Substitutions in a minibinder against chorismate mutase

The binder covers a largely helical surface of an intracellular chorismate mutase from Actinomycetes, where hydrophobic and charged side chains lie together, bordered by loops. All structures and binding effects here come from computation, not measurement, and may be mistaken.

Target sequence: MTPQPPHHENKESEMSVDTEAVPDIDDLRKEIDELDAAILAAVQRRTEVSRLIGKARMASGGTRLVHSREMKVIERYSALGPEGKDLAMLLLRLGRGRLGH

Starting binder, 93 residues: PSYAARQLLKLIAKLERLLKAGPEAGVDANDLIDFTLTGHYYFKQEPKNKEVIALSLKIYYLIKRLGKKYGIDPEDYEDTLQTFYKAVKAEMQ

The two are predicted to dock like this:
């Protein structure tokens, strides 16, 4: 009898190449629903914070918008590829609200 | 042309279409800001490329014309547009 090696509890990823690992689609859909709820809440709060920042800047005599900051947001989201840039553009647009009204 | 130059050319084509469009196109200040951010994003990928610089200058003037065409208050977008212009001009040395 060969000695049994210790279990690989650490560093063994759930992405190991076991051919029997089939995720339950219903569990994955529940996780997507939870992620979508968290994303929506974060976007809503981000939009609110952006509006508050814009108001504070206007109240102190500054411009409502900071171009260099908007560029950094776009660069951050570009880690997701070209769709990430588009996502950042939408988030920034939500945070600006309507202009000139 | 490089990838950045191709993306700037696509933006130029869109801006030129909007300059020929009727008022139903509905261009507003948020659109001008988005066009400027898009132009600046691709400019930054190759800021020393002479073609990218030339295309970026063209984009600046097209956005400026578009603001006049649609009667958009410059206070709503001009700071963003001028910041882009200054970045491009700094590379023209």
């Amino acid at each position: 009898m060969t000695p049994q090696p210790p279990h690989h509890e650490n560093k063994e990823s759930e992405m190991s190449v076991d051919t029997e690992a089939v995720p339950d689609i219903d569990d994955l859909r529940k996780e997507i629903d939870e992620l979508d709820a968290a994303i929506l809440a974060a976007v809503q709060r981000r939009t609110e914070v952006s509006r508050l920042i814009g108001k504070a800047r206007m109240a102190s005599g500054g411009t409502r918008l900071v171009h260099s900051r908007e560029m950094k947001v776009i660069e951050r989201y570009s880690a997701l590829g070209p769709e990430g840039k588009d996502l950042a553009m939408l988030l920034l647009r939500l945070g600006r609200g309507r202009l000139g009204h | 042309p490089s990838y950045a130059a191709r993306q700037l050319l696509k933006l130029i084509a869109k801006l030129e279409r909007l300059l020929k469009a009727g008022p139903e196109a509905g261009v507003d200040a948020n659109d001008l800001i988005d066009f400027t951010l898009t132009g600046h994003y691709y400019f930054k990928q190759e800021p020393k490329n002479k073609e990218v610089i030339a295309l970026s200058l063209k984009i600046y003037y097209l956005i400026k014309r578009l603001g006049k065409k649609y009667g958009i208050d410059p206070e709503d977008y001009e700071d963003t547009l001028q910041t882009f212009y200054k970045a491009v001009k700094a590379e023209m040395q």

The binder lays its helix 2 along this surface, with helix 4 beside target His67. Every substitution is in the binder. Each mutant is made from and compared with the incumbent, the best design so far, and its substitutions are kept only if it takes over that role.

1. What does Asp34Glu + Leu37Asp do? In helix 2, Asp34 forms salt bridges with target Arg93 and Arg96 and touches Met89, while Leu37 rests against target His67, Glu70, Met71, Ile74 and Met89. Prediction: The mutant is a far poorer predicted binder, with no reliable placement on the target. A carboxylate among hydrophobic side chains and near target Glu70 is probably costly, though the longer acid at 34 may contribute.

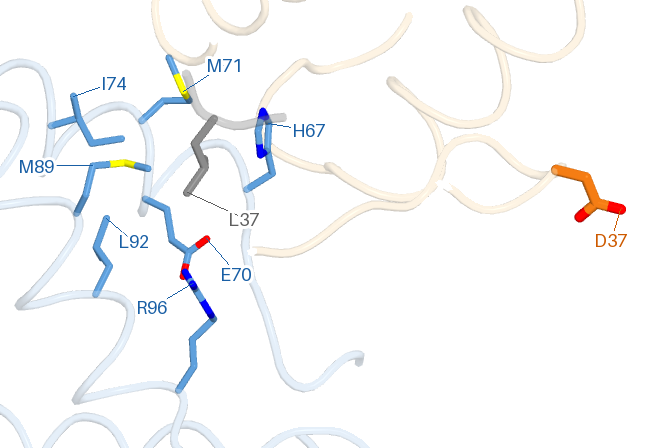
Leu37Asp overlaid on the earlier pose near target Glu70, Met71 and Ile74, with the old side chain gray, the new one orange and target residues blue. In every panel, a dashed line is a polar contact in that particular model; some don't hold up in repeat predictions, and the text doesn't count them.

2. How does Leu37Tyr + Asp79Tyr fare? Leu37 occupies that same patch, and Asp79, in helix 4, only grazes target Thr63. Prediction: It scores far below the incumbent, and its position on the target is uncertain. Tyrosine may be too bulky for the space at 37, but neither substitution is tested alone.

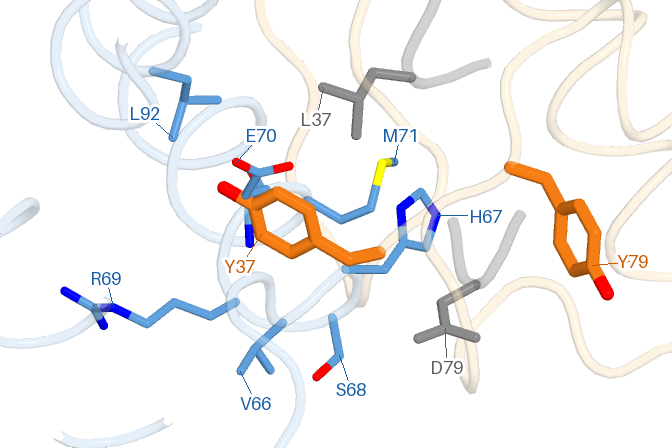
Leu37Tyr + Asp79Tyr overlaid on the earlier pose, with target His67, Arg69, Glu70 and Met71.

3. What follows from Tyr42Phe? Tyr42, in helix 2, lies against target Lys85. Prediction: The mutant scores level with the incumbent. Phenylalanine keeps the contact, which suggests that the hydroxyl is dispensable here.

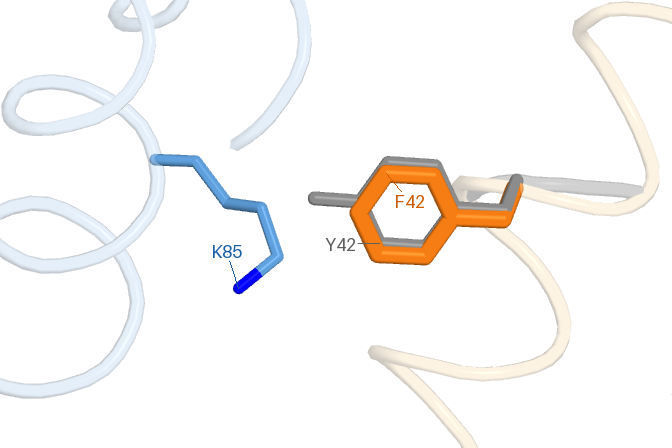
Tyr42Phe with target Lys85.

4. What is the effect of Thr83Gln? Thr83, in helix 4, touches target His67. Prediction: This is a better predicted binder and becomes the incumbent. Gln83 still meets His67, while binder Leu37 loses touch with target Glu70. The longer polar side chain may fit the histidine better, but the contacts do not explain the gain.

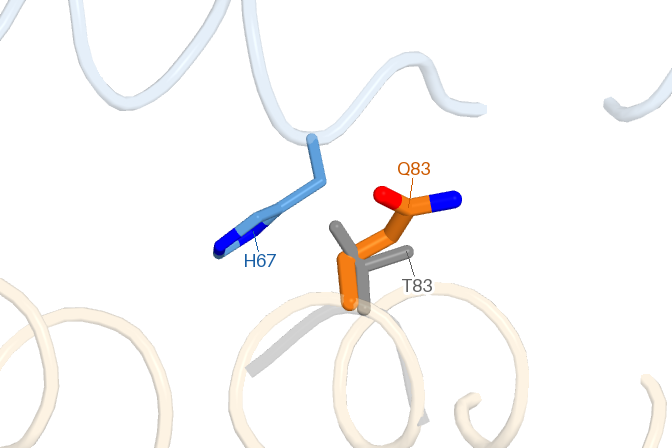
Thr83Gln with target His67.

5. What does Asp73Glu change? Asp73 sits in a binder loop with no lasting target contact. Prediction: The two designs score about alike. Glu73 also stays clear of the target, although binder Leu37 regains target Glu70. Keeping the same charge outside the interface plausibly matters little.

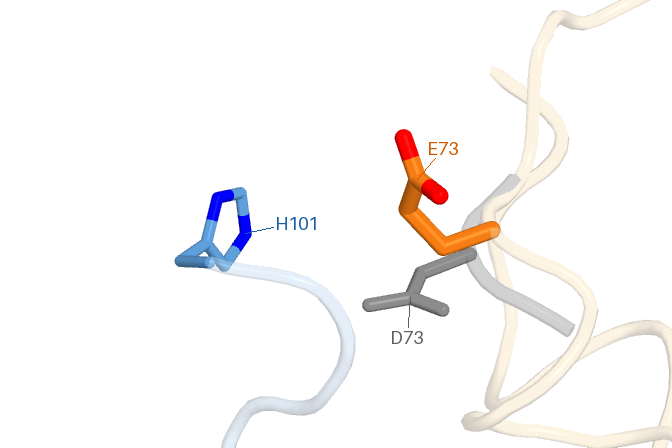
Asp73Glu with target His101.

6. How does Tyr41Asp + Gln83Arg compare? Tyr41, in helix 2, lies across target Ile74, Ser78 and Lys85, and Gln83 touches target His67. Prediction: The pair is predicted to weaken binding greatly, leaving no dependable pose. A small acid probably cannot replace the ring's cover over Ile74, though the arginine may share responsibility.

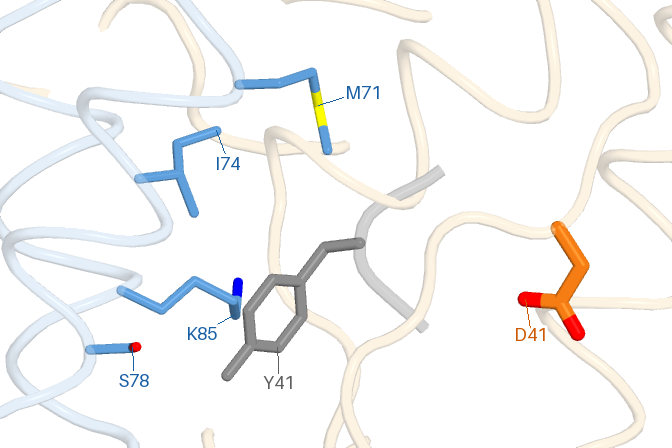
Tyr41Asp overlaid on the earlier pose, with target Ile74, Ser78 and Lys85.

7. What happens with Tyr42Gln? The Tyr42 ring leans on target Lys85. Prediction: The mutant scores far below the incumbent. The binder adopts a different pose, in which Gln42 has no persistent target contact. Since phenylalanine serves as well as tyrosine, an aromatic ring against the lysine seems to help hold the binder in place.

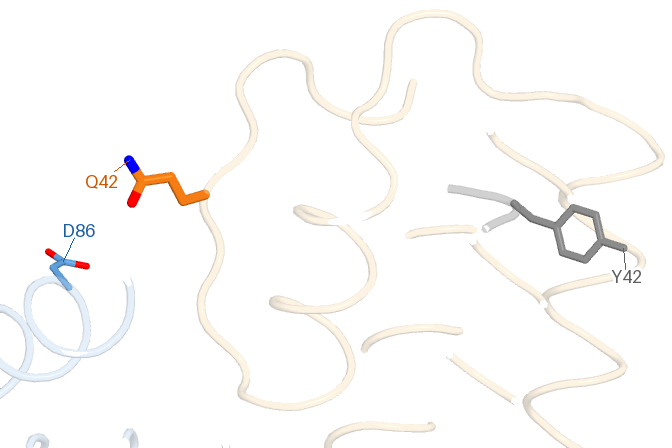
Tyr42Gln with target Asp86, the old binder overlaid on the new pose.

8. What comes of Ile33Met + Leu37His? Ile33, in helix 2, contacts target Leu65 and Arg96, and Leu37 now contacts target Met71, Ile74 and Met89. Prediction: This is a poorer predicted binder. Met33 keeps Arg96 but loses Leu65. His37 hydrogen-bonds to target Glu70 and keeps Ile74 and Met89, but loses Met71. The new bond apparently does not repay the hydrophobic packing lost across both positions.

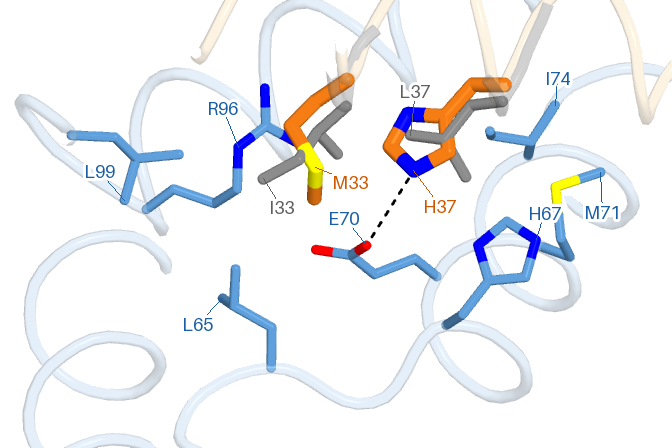
Ile33Met + Leu37His with target Leu65, Glu70, Met71, Ile74 and Arg96.

9. Where does Thr38Ala + Gln83Thr stand? Thr38, in helix 2, just brushes target Lys85 and Met89, and Gln83 touches target His67. Prediction: It scores below the incumbent. Ala38 settles against Met89 and Thr83 still meets His67, while binder Leu37 trades Met89 for His67. Undoing the favorable Thr83Gln may account for the drop, leaving alanine's own effect unclear.

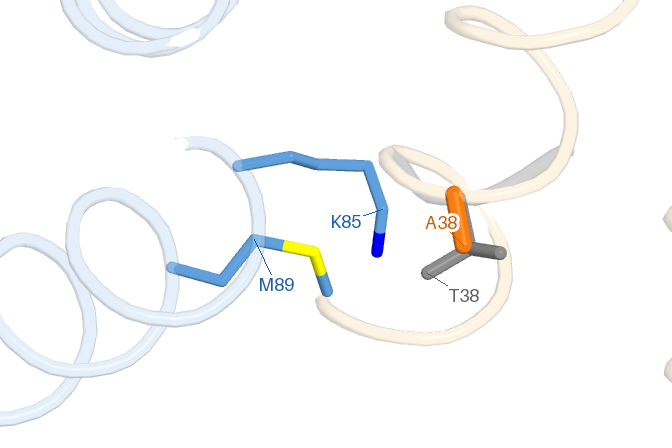
Thr38Ala with target Lys85 and Met89.

10. What does Ala29Leu + Ile33Tyr do? Ala29, early in helix 2, touches target Leu99, and Ile33 touches target Leu65 and Arg96. Prediction: Predicted binding is essentially unchanged. Both new residues keep the old contacts, Tyr33 also reaches Leu99, and binder Leu37 picks up target His67 and Glu70. This end of the site seems to have room for larger side chains without rewarding them.

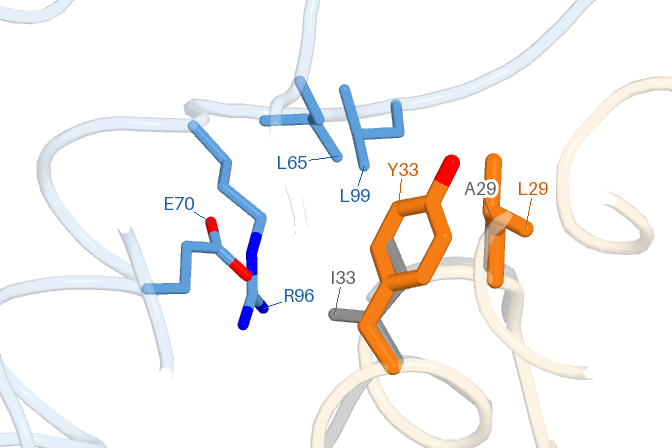
Ala29Leu + Ile33Tyr with target Leu65, Arg96 and Leu99.

11. How does Ala29Trp + Asp34Lys fare? Ala29 meets target Leu99, and Asp34 pairs with target Arg93 and Arg96 beside Met89. Prediction: The mutant is a much poorer predicted binder. Trp29 spreads over target Arg64, Leu65, Arg96 and Leu99, while binder Asn30 loses Leu99. Lys34 makes no salt bridge and only skims Met89. A positive charge facing the arginines is the likelier cause, although tryptophan's part is not isolated.

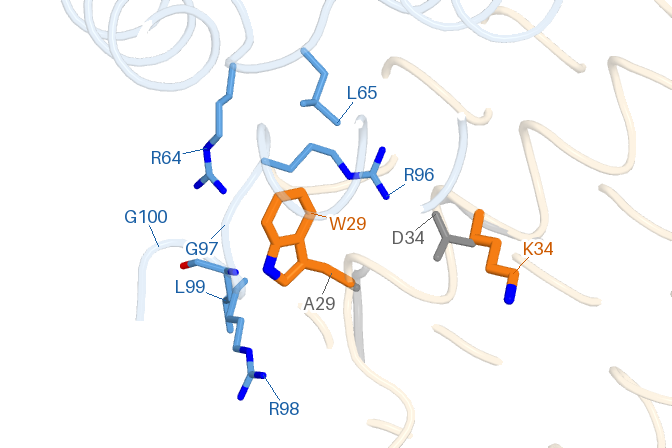
Ala29Trp + Asp34Lys with target Arg64, Leu65, Arg96 and Leu99.

12. What results from Thr38Glu + Thr80Ser? Thr38 has only glancing contact with target Lys85 and Met89, and Thr80, in helix 4, rests on target His67. Prediction: The pair is predicted to strengthen binding, so this mutant, which retains Gln83, becomes the incumbent. Glu38 forms a salt bridge with Lys85 and lies against Met89, and Ser80 adds a hydrogen bond to His67. Binder Leu37 exchanges Met89 for target Glu70. Either new polar interaction, or both, could explain the gain.

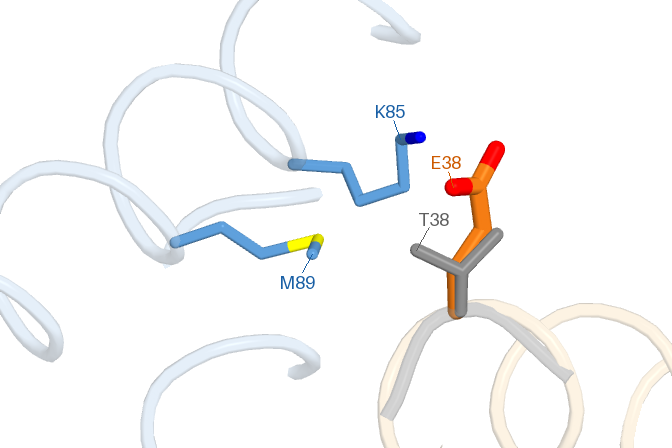
Thr38Glu with target Lys85 and Met89.

13. What about Glu24Asp + Ala29Pro? Glu24, in a binder loop, has no regular target contact, and Ala29 touches target Leu99. Prediction: The mutant scores far below the incumbent and cannot be placed with confidence. The substitutions might disturb the lead-in to helix 2, but no contacts are available to show this.

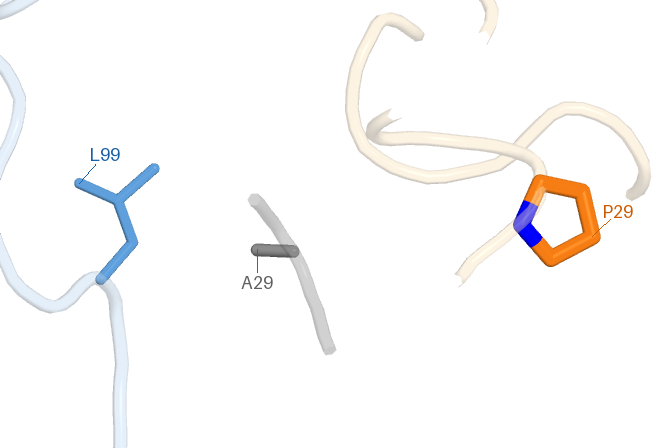
Ala29Pro overlaid on the earlier pose, with target Leu99.

14. What does Ala29Asp + Gly67Ala change? Ala29 sits against target Leu99, while binder Gly67, in helix 3, keeps no contact with the target. Prediction: This is a far poorer predicted binder, with no settled pose. An acid may be ill suited to the leucine, or the added methyl at 67 may crowd the binder's own fold.

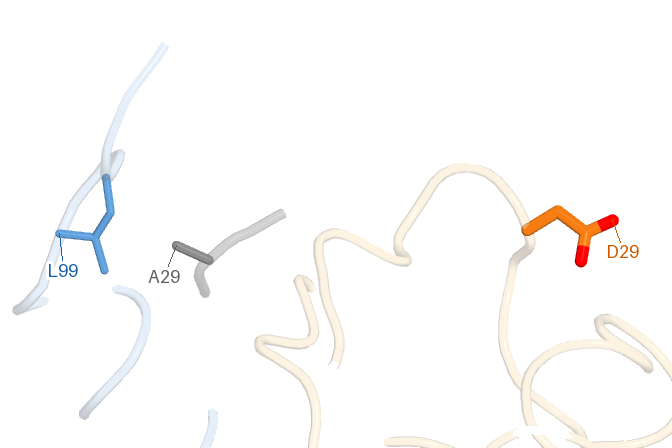
Ala29Asp overlaid on the earlier pose, with target Leu99.

15. How does Ile33Ala + Leu37Val compare? Ile33 covers target Leu65 and Arg96, and Leu37 covers target Glu70, Met71 and Ile74. Prediction: The pair is predicted to weaken binding sharply, and no trustworthy pose emerges. Shortening both side chains probably leaves gaps in the hydrophobic middle of the interface.

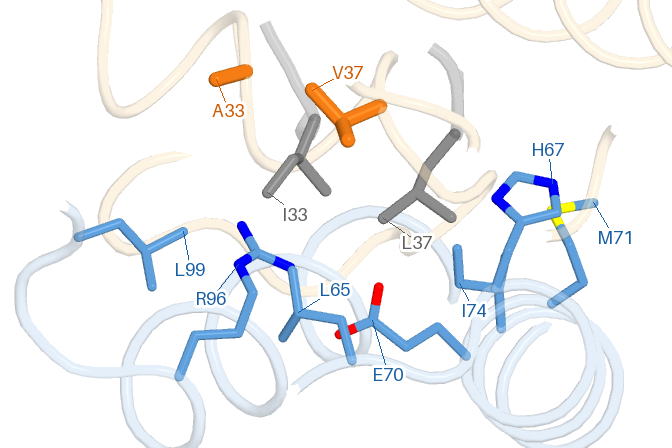
Ile33Ala + Leu37Val overlaid on the earlier pose, with target Leu65, Met71, Ile74 and Arg96.

16. What does Ala29Pro do alone? Ala29 touches target Leu99. Prediction: It scores on a par with the incumbent. Pro29 keeps that contact, and proline is often tolerated at the start of a helix. By itself it does not account for mutant 13.

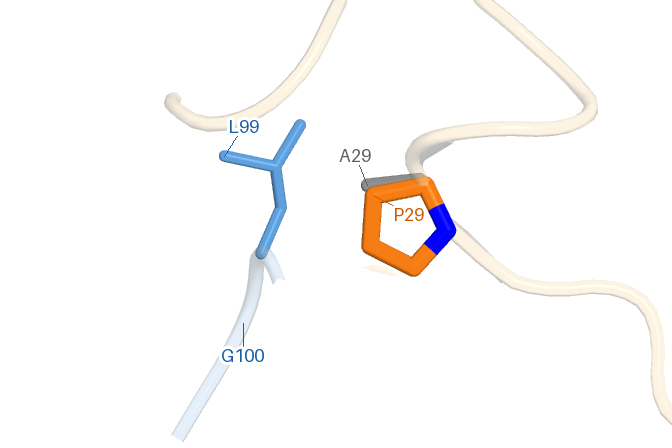
Ala29Pro with target Leu99 and Gly100.

17. What does Glu24Asp do alone? Glu24 lies in a loop, out of steady reach of the target. Prediction: Predicted binding hardly moves, and Asp24 likewise makes no lasting contact. Neither half of mutant 13 is harmful separately, so that loss reflects the combination or uncertainty in the modelling.

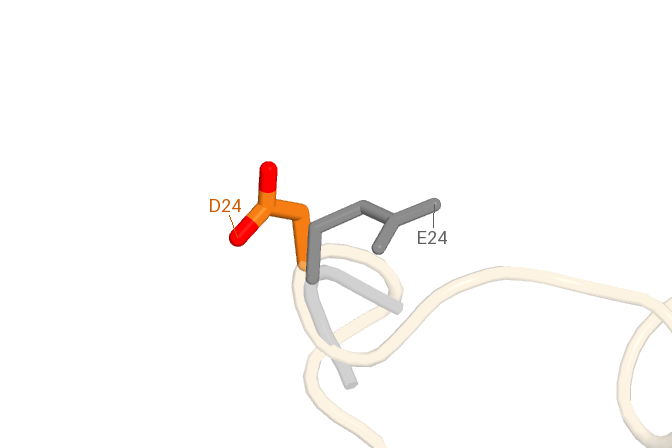
Glu24Asp, with no target residue near enough to draw.

18. What follows from Tyr41His + Asp76Glu? Tyr41 spans target Ile74, Ser78 and Lys85, and Asp76, in a binder loop, now only grazes target Leu65, Leu99 and Gly100. Prediction: The mutant scores about even with the incumbent. His41 keeps Ile74 and Lys85 but not Ser78, and Glu76 rests on Gly100. Binder Ile33 loses Leu65, and binder Lys44 loses its salt bridge with target Glu75. A smaller ring may suffice at 41, unless Glu76 offsets a cost.

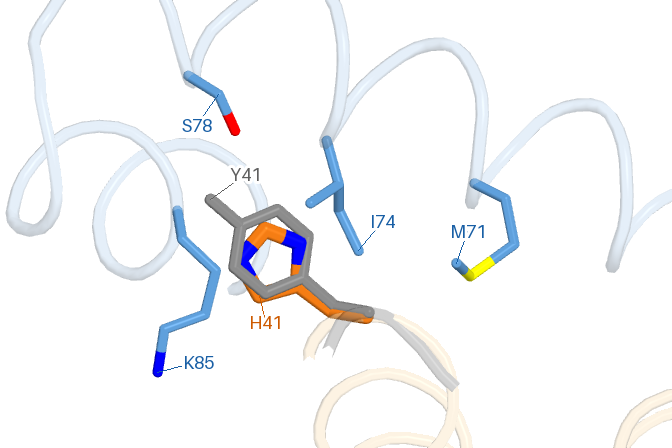
Tyr41His with target Ile74, Ser78 and Lys85.

19. What is the effect of Leu37Ile + Tyr41Trp? Leu37 contacts target Glu70, Met71 and Ile74, and Tyr41 contacts target Ile74, Ser78 and Lys85. Prediction: The mutant falls far below the incumbent, without a reliable pose. Both new residues are hydrophobic, so shape is the likely problem: isoleucine branches nearer the backbone, and tryptophan is bulkier. Either could spoil the fit around Ile74.

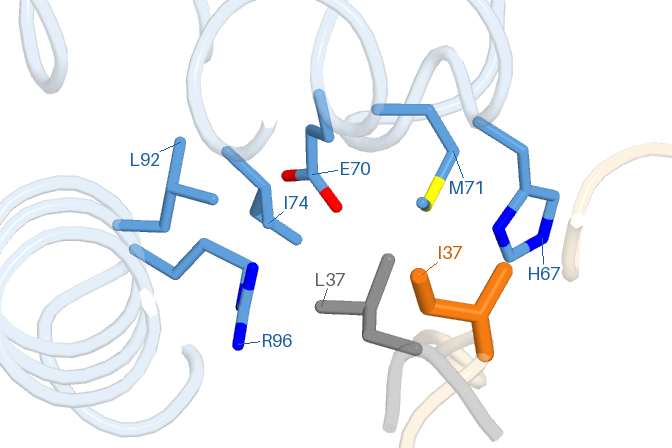
Leu37Ile overlaid on the earlier pose, with target Glu70, Met71 and Ile74.

The best design overall is mutant 12, which carries Thr38Glu + Thr80Ser + Thr83Gln. It is a better predicted binder than the starting design, and its interface is modelled with confidence.

Final sequence: PSYAARQLLKLIAKLERLLKAGPEAGVDANDLIDFTLEGHYYFKQEPKNKEVIALSLKIYYLIKRLGKKYGIDPEDYEDSLQQFYKAVKAEMQ

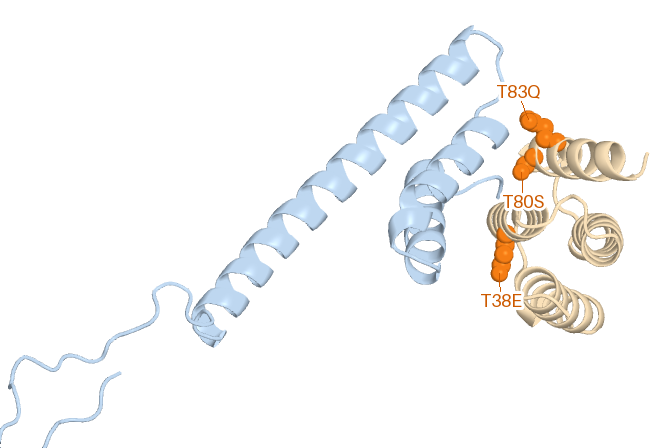
The final complex, with the target pale blue, the binder pale orange and the side chains that differ from the start as orange spheres.

The predictions favor a closely fitted hydrophobic center on binder helix 2. That means leucine at 37 against target Met71 and Ile74, and a sizeable side chain such as isoleucine at 33 against target Leu65 and Arg96. Every mutant replacing Leu37 scores lower, although each carries a second substitution. Rings are favored at 41, over target Ile74 and Lys85, and at 42, against Lys85, where tyrosine and phenylalanine both serve.

Around this center, the predictions favor acids facing the target's positive charges: Asp34 for Arg93 and Arg96, and Glu38 for Lys85. The final model also pairs binder Asp28 and Asp31 with target Arg93, and binder Lys44 with target Glu75, while binder Asn30 hydrogen-bonds to target Arg96 and the Gly97 backbone. Target His67 is met by uncharged polar partners, the binder's His40, Ser80 and Gln83. Binder position 29 accepts alanine, leucine or proline against target Leu99.

The predictions argue against glutamine at 42 and, on evidence from paired substitutions, against a positive charge at 34, acids at 29, 37 or 41, shrinking 33 and 37 together, and reshaping the fit at 37 and 41.